Biochemist: The target is a toxin from Vandammella animalimorsus, with this sequence: MPVNYQLTNQAVADLASIWEYSANQWGIAQAERYVRLIDQACQALGAGRLQGQSAEAIRSGYHKYVIGQHLLFYRHQGSNPLLIVRILHQRMDAARHLE

The starting nanobody, numbered sequentially like the target, is: QVQLVESGGGLVQAGGSLRLSCAVSGRSFTLIPMGWFRQAPGKEREFVAGISWNKGTTYVADSAKGRFTISRDNAKNSVYLQMDSLKPEDTALYYCAARLPERLSSGTYRLGPPYWGQGTQVTVSS

The two are predicted to dock like this:
């Protein structure tokens, strides 16, 4: 299957924590819907159907995109699929959590 | 091939205890988020307890707080649900579930679909 985006290890952990928190708060159906929404946004960013804003002030070459209550932080990898670096809650300090 | 296998269910009287186990085969679970869910007849599957991937933070549904404890044993690739003070309302099929990251040749990951075990029956009689 074609892959429009890839995840760092930390982004995988971010997404898994989002699913578990959402499942605890709103149930399985809502948690799966939210994770699917995030996945769809990542695919659209990787395919060029969506475009985030520059996050250069935080880290050179990074971009951000708002989805639900979270920010997708990503960067391009030349010919490789787009890399999702972190998925952080909007209230978090991104500079302290980006590597 | 990753598999989740639940065990430890059974018939117990109200007020009793059971310990459920979920064994993960096929890879180390230190990178795997784990959670317990249950489904009673005629009801939707609901979250019971979970343990976060990176910090081991535990989450327990309000209906089970103070009675159920989730833990993990990395050496045995297992997650446990200790259920105390069981009530007839806890009667359900209990599933463990995880989303398992798939490592790509580049060293990055793809998030796979959720994996579910076959379930273990817990029946609490009055």
């Amino acid at each position: 299957m074609p892959v429009n985006y890839q995840l760092t290890n930390q982004a995988v952990a971010d997404l898994a924590s989002i699913w578990e928190y959402s499942a605890n708060q709103w149930g399985i159906a809502q948690a799966e819907r939210y994770v699917r929404l995030i996945d769809q946004a990542c695919q659209a960013l990787g395919a060029g159907r969506l475009q985030g804003q520059s996050a250069e002030a935080i880290r050179s070459g990074y971009h951000k995109y708002v989805i639900g209550q979270h920010l997708l932080f990503y960067r391009h990898q030349g010919s490789n699929p787009l890399l999702i670096v972190r998925i952080l809650h909007q209230r978090m300090d991104a500079a302290r959590h980006l590597e | 091939q990753v598999q989740l296998v639940e065990s430890g269910g059974g018939l117990v009287q109200a007020g009793g205890s059971l310990r459920l186990s979920c064994a993960v085969s096929g890879r180390s679970f230190t990178l795997i988020p784990m959670g317990w869910f249950r489904q009673a007849p005629g009801k939707e599957r609901e979250f019971v307890a979970g343990i976060s991937w990176n910090k081991g933070t535990t989450y327990v549904a309000d209906s089970a707080k103070g009675r159920f404890t989730i833990s993990r044993d990395n050496a045995k690739n297992s997650v446990y649900l200790q259920m105390d003070s069981l009530k007839p309302e806890d009667t359900a099929l209990y599933y463990c579930a995880a989303r398992l990251p798939e490592r790509l040749s580049s060293g990055t990951y793809r998030l796979g679909p959720p994996y579910w075990g076959q379930g273990t029956q817990v029946t609490v009689s009055s």

All structures and binding outcomes here are computed predictions, not measurements.

What does the nanobody replacement T30V do?

Structural biologist: T30, in CDR1, has no lasting contact with the target. The mutant gives a predicted gain and becomes the reference, the design that subsequent mutants build on and are compared with. V30 makes no lasting contact either, but nearby I32 now rests against target V12 and A16, so the benefit may be indirect.

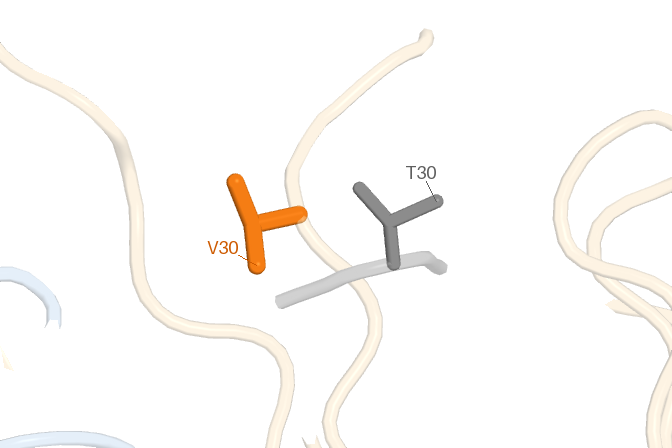
T30V, with the old binder overlaid on the new pose and no target residue in range; close-ups show old side chains gray, new ones orange and target residues blue. These views use one predicted model apiece and draw its polar contacts as dashes; the discussion ignores those that don't recur across predictions.

Biochemist: What about R110M in CDR3?

Structural biologist: R110 lies against target M1. The prediction is essentially unchanged, so the reference stays. Methionine touches target V3 instead, and binder N54 picks up target A13, apparently an even trade.

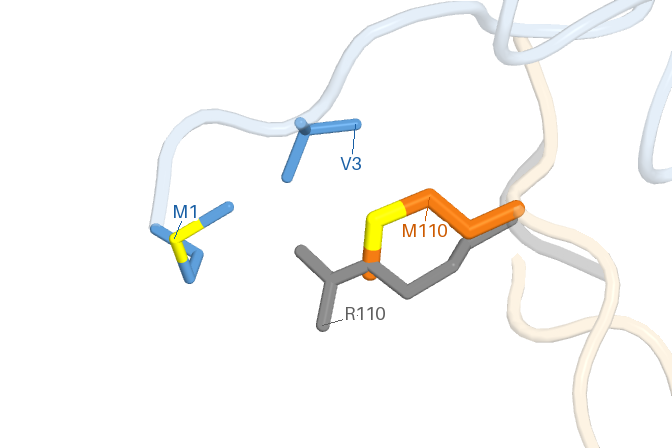
R110M beside target M1 and V3.

Biochemist: And T57K in CDR2?

Structural biologist: T57 has no consistent partner on the target. The calculation disfavors lysine, and threonine stays. The mutant cannot be placed reliably, so contacts don't explain the loss.

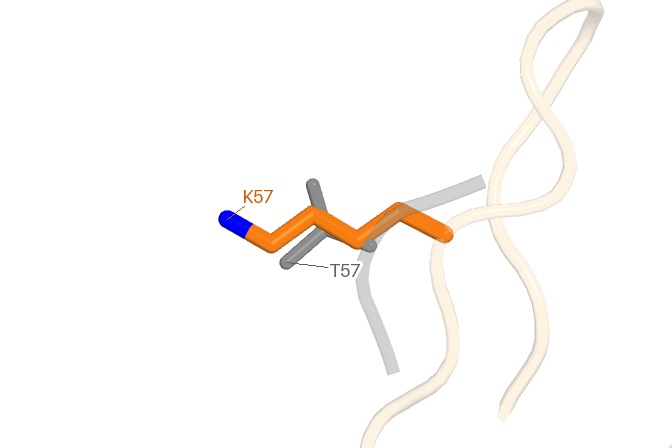
T57K, with no target residue near enough to draw.

Biochemist: How does R99T fare?

Structural biologist: R99, in CDR3, only grazes target V35. Replacing it brings a large predicted loss. No trustworthy pose emerges, so it is only a guess that threonine is too short or awkwardly branched here.

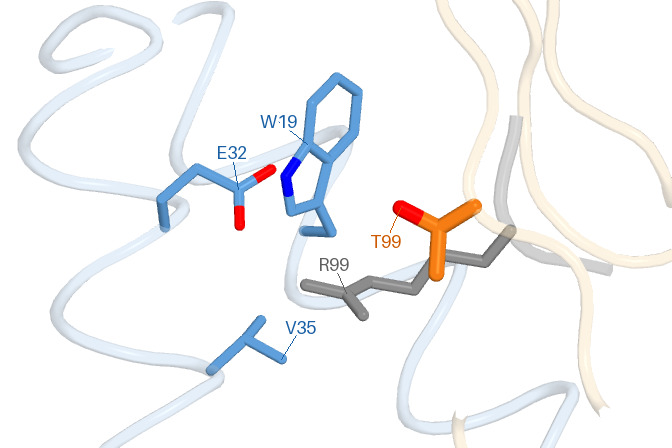
R99T with target W19, E32 and V35.

Biochemist: What happens with P33A in CDR1?

Structural biologist: P33 just brushes target E20. Alanine yields a large predicted gain and joins V30 in the reference. The nanobody shifts: A33 and I32 settle against target W19, F47 reaches target I28, and K55 meets target E20. Meanwhile, I32 leaves target V12, and F37 leaves target W19 and I28. Removing the proline ring probably lets the loop fit more closely around the tryptophan.

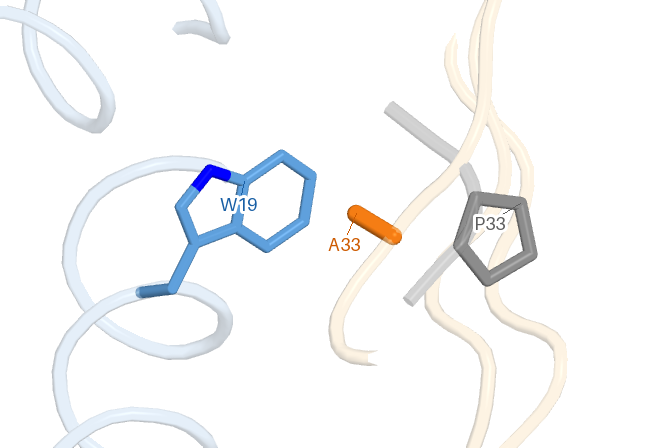
P33A and target W19, with the old binder overlaid on the new pose.

Biochemist: What of L111Y in CDR3?

Structural biologist: L111 nestles among target L15, V35 and D39. Tyrosine is strongly disfavored by the calculation. It keeps those neighbors and adds target Y5 and L7, so the contacts alone don't explain it. The ring may crowd the site or bury its hydroxyl without a partner.

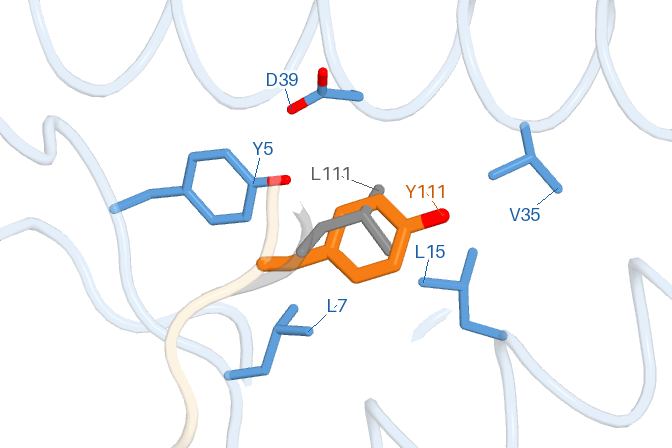
L111Y among target Y5, L7, L15, V35 and D39.

Biochemist: And I32L, back in CDR1?

Structural biologist: I32 sits against target A16 and W19. The result is a large predicted loss. Leucine holds on to A16 but loses W19, suggesting that the position of the branch matters even when size stays the same.

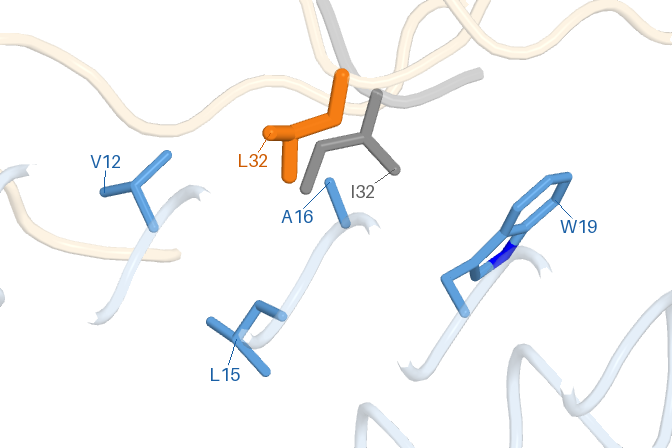
I32L with target V12, L15, A16 and W19.

Biochemist: What does Y59H do in CDR2?

Structural biologist: Y59 covers target W19, A23 and I28 and hydrogen-bonds to N24. The calculation heavily disfavors histidine. The hydrogen bond survives, but the W19 contact goes, and binder V30 loses a contact it has acquired with target V12. The smaller, more polar ring probably covers this hydrophobic patch less well.

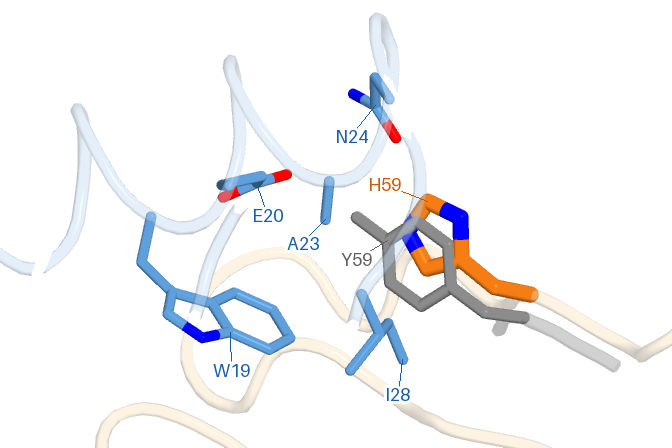
Y59H with target W19, E20, A23, N24 and I28.

Biochemist: How about Y109L in CDR3?

Structural biologist: Y109 forms a backbone-to-backbone hydrogen bond with target L7, on a strand, and leans on target N9 and V12. Leucine brings a large predicted loss. The backbone bond persists, but both packing contacts vanish, as does the bond from binder Y59 to target N24. New CDR3 contacts with target V3 and Y5 apparently cannot make up for the ring.

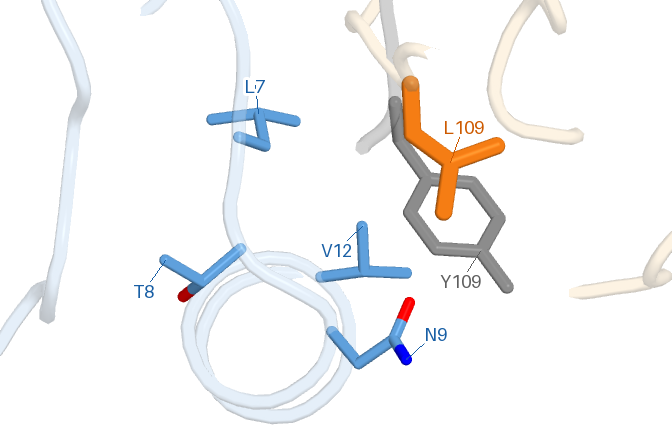
Y109L beside target L7, T8, N9 and V12.

Biochemist: And Y109I?

Structural biologist: Again the starting point is tyrosine, bonded to target L7 and touching N9 and V12. Isoleucine is also strongly disfavored. It keeps the backbone bond and presses against L7, but misses N9 and V12, while binder T108 loses its hydrogen bond to target Q6. Hydrophobicity without the ring's reach seems insufficient.

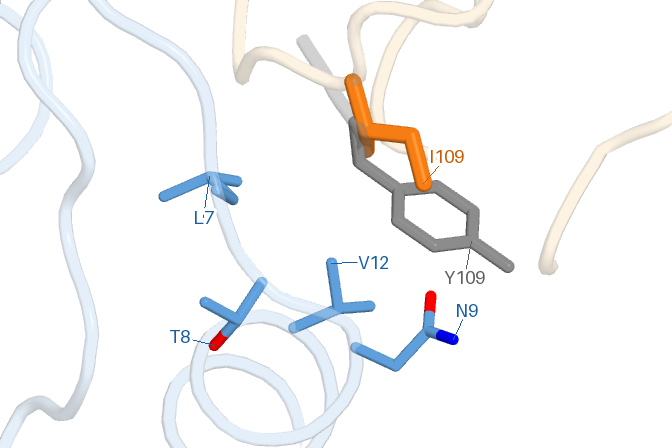
Y109I beside target L7, T8, N9 and V12.

Biochemist: What does the charge reversal R99E do?

Structural biologist: In the current reference, R99 forms a salt bridge with target E32. The calculation is about neutral, and arginine stays. Glutamate sits against the like-charged E32 but bridges to target R36, which binder G112 and P114 also engage; binder L111 loses target V35. These changes plausibly cancel. Either long, charged side chain can find a partner, which threonine may be unable to do.

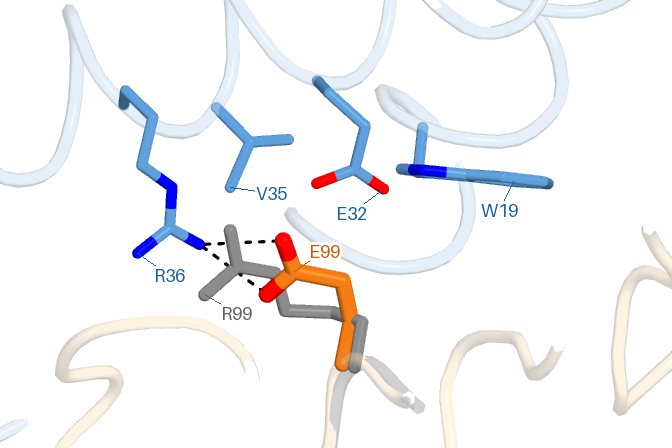
R99E with target W19, E32, V35 and R36.

Biochemist: What about Y59M?

Structural biologist: The tyrosine spans target W19, A23 and I28 and bonds to N24. Methionine produces a large predicted loss. It gives up all of these and touches only target G27, so a flexible chain seems a poor substitute for a broad ring.

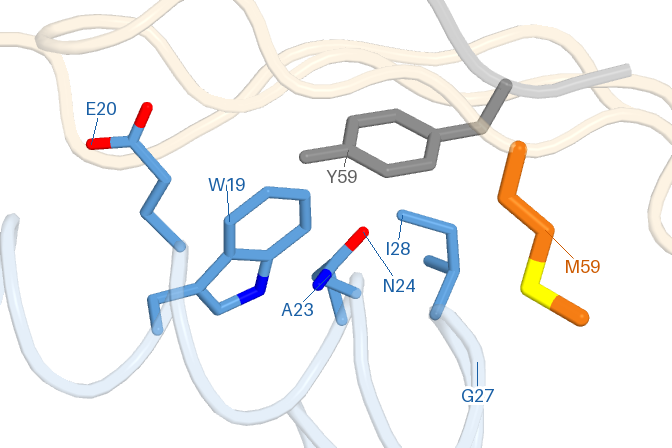
Y59M with target W19, E20, A23, N24, G27 and I28.

Biochemist: How does I32V compare?

Structural biologist: I32 contacts target A16 and W19. Valine makes little predicted difference and is not adopted. It retains both contacts, though binder L111 slips off target V35. Valine and isoleucine branch at the beta carbon, unlike leucine, which may be the shape this site needs.

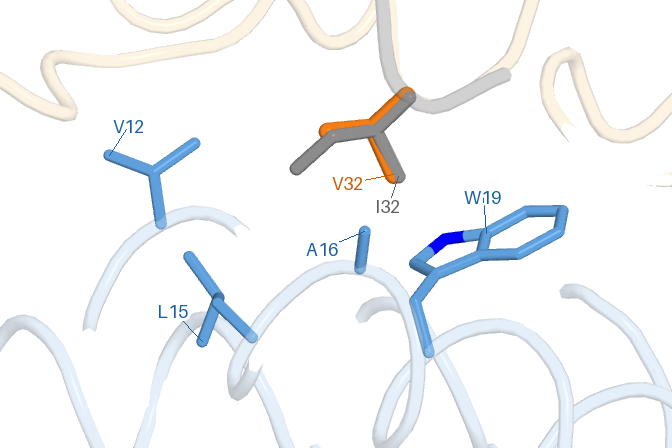
I32V with target V12, L15, A16 and W19.

Biochemist: And Y109G?

Structural biologist: Y109 pairs with the backbone of target L7 and lies over N9 and V12. Glycine is heavily disfavored by the calculation. It merely skims L7, without the backbone bond, and binder T108 loses its bond to target Q6, although CDR3 gains contacts with target V3 and Y5. Extra flexibility probably compounds the loss of the ring.

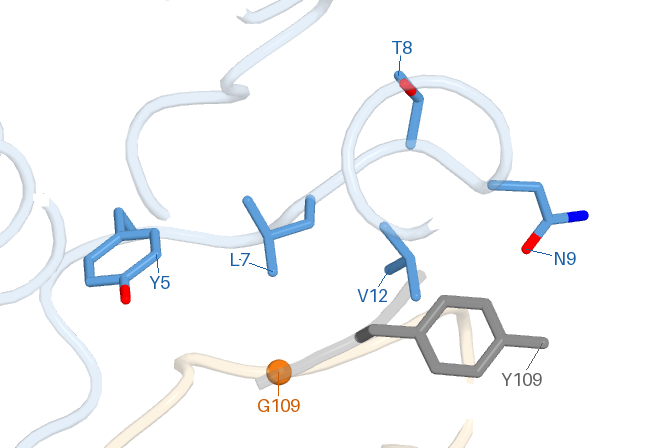
Y109G with target Y5, L7, T8, N9 and V12.

Biochemist: What about P101V and L104T together in CDR3?

Structural biologist: P101 touches target V12, and L104 rests on target Q6. The pair is predicted to be about level with the reference, which stands. V101 keeps V12, while T104 hardly reaches Q6. Binder S106 and L111 gain hydrogen bonds to target Q6 and Y5, respectively, and Y109 loses target N9. The effects may offset each other.

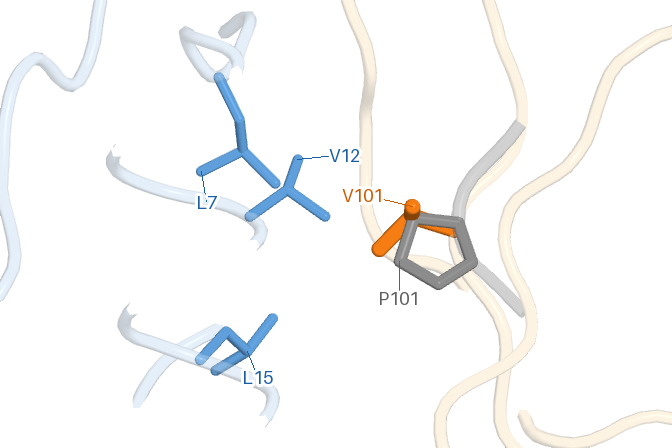
P101V with target L7, V12 and L15.

Biochemist: What does Y59W do?

Structural biologist: Y59 lies across target W19, A23 and I28, bonding to N24. The calculation shows no real preference, so tyrosine remains. Tryptophan covers the same residues and hydrogen-bonds to the backbone of target A23. Taken with histidine and methionine, this suggests that a large aromatic face is what counts.

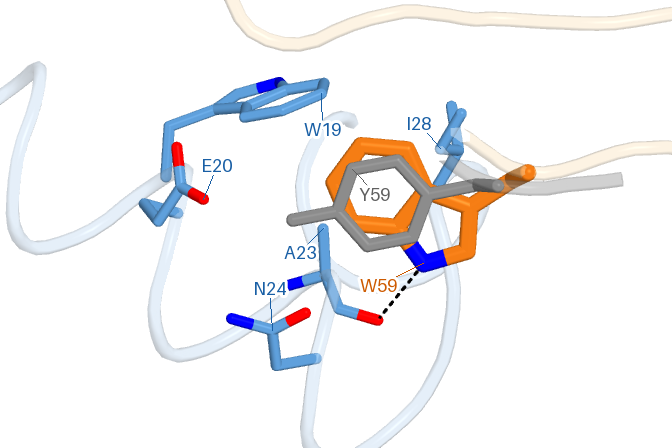
Y59W with target W19, E20, A23, N24 and I28.

Biochemist: And I32L combined with L104T?

Structural biologist: I32 meets target A16 and W19, and L104 meets target Q6. This mutant shows a large predicted loss. L32 again misses W19, T104 only brushes Q6, and binder V30 and P101 both leave target V12. Since I32L is strongly disfavored alone, it is the likelier cause.

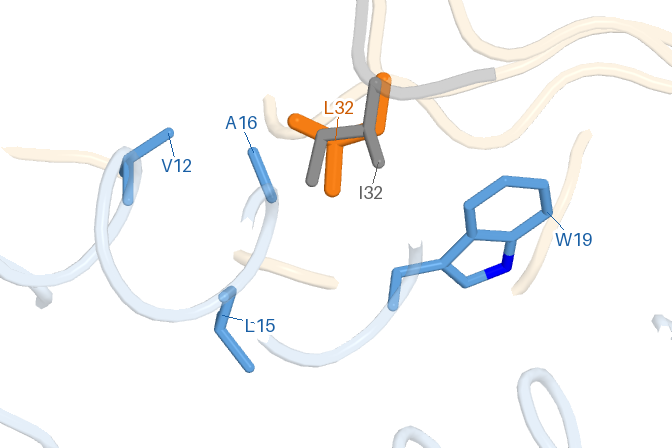
I32L in the double mutant, with target V12, L15, A16 and W19.

Biochemist: How about S52T with T108S?

Structural biologist: S52, in CDR2, touches target E20, while T108, in CDR3, lies against target Q6 and hydrogen-bonds to it. The calculation strongly disfavors the pair. Yet T52 adds contact with target W19 and a bond to E20, and S108 keeps its hold on Q6. Binder P101 loses target V12 and Y109 loses target N9, but other contacts form, so the cause is unclear and neither replacement can be singled out.

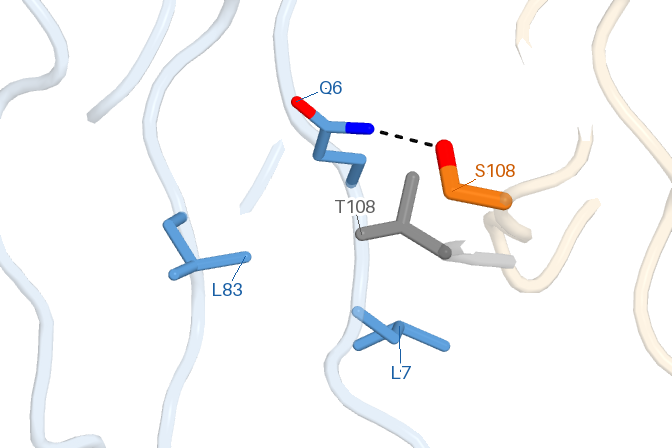
T108S with target Q6, L7 and L83.

Biochemist: What about N54S with P101F?

Structural biologist: N54, in CDR2, scarcely reaches target A16, and P101 rests on target V12. The pair gives a predicted gain and becomes the reference. S54 only grazes target E20, whereas F101 spreads over target L7, V12, L15 and A16. Binder R110 and L111 engage target Y5, though some contacts go, including I32's with target A16 and T108's bond to target Q6. The ring filling a hydrophobic patch is a plausible reason, but neither replacement appears alone.

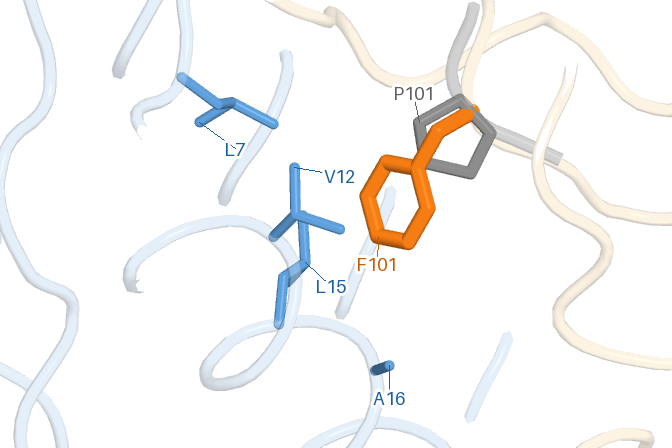
P101F with target L7, V12, L15 and A16.

Biochemist: Which design comes out best overall?

Structural biologist: The one carrying T30V, P33A, N54S and P101F, a large predicted gain over the start, with a confidently modelled interface. Its sequence is: QVQLVESGGGLVQAGGSLRLSCAVSGRSFVLIAMGWFRQAPGKEREFVAGISWSKGTTYVADSAKGRFTISRDNAKNSVYLQMDSLKPEDTALYYCAARLFERLSSGTYRLGPPYWGQGTQVTVSS

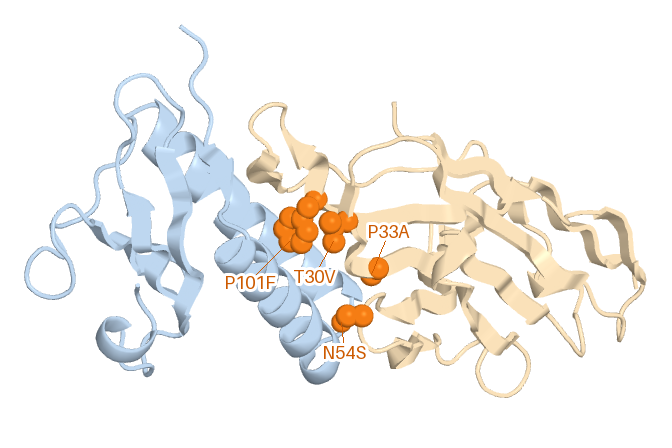
The final complex, with the target pale blue, the binder pale orange and side chains that differ from the start as orange spheres.

Biochemist: So what does this target want from a binder?

Structural biologist: The predictions favor closely fitted hydrophobic cover of its helical face. That means a small alanine at binder position 33 and beta-branched isoleucine or valine at 32, both against target W19, plus tyrosine or tryptophan at 59 over target A23, N24 and I28. Valine at 30 seems to help indirectly. Phenylalanine at 101, covering the patch around target V12 and L15, is favored alongside serine at 54.

Along the target's strand, the predictions favor tyrosine at binder position 109 and leucine at 111, with backbone hydrogen bonds to target L7 and Y5. Position 99 accepts a long, charged side chain that can reach target E32 or R36.

The replacements to avoid, by these calculations, are leucine at 32, lysine at 57, histidine or methionine at 59, threonine at 99, leucine, isoleucine or glycine at 109, tyrosine at 111, and S52T combined with T108S. Added contacts alone do not ensure a predicted gain; the side chain's shape apparently has to suit its site.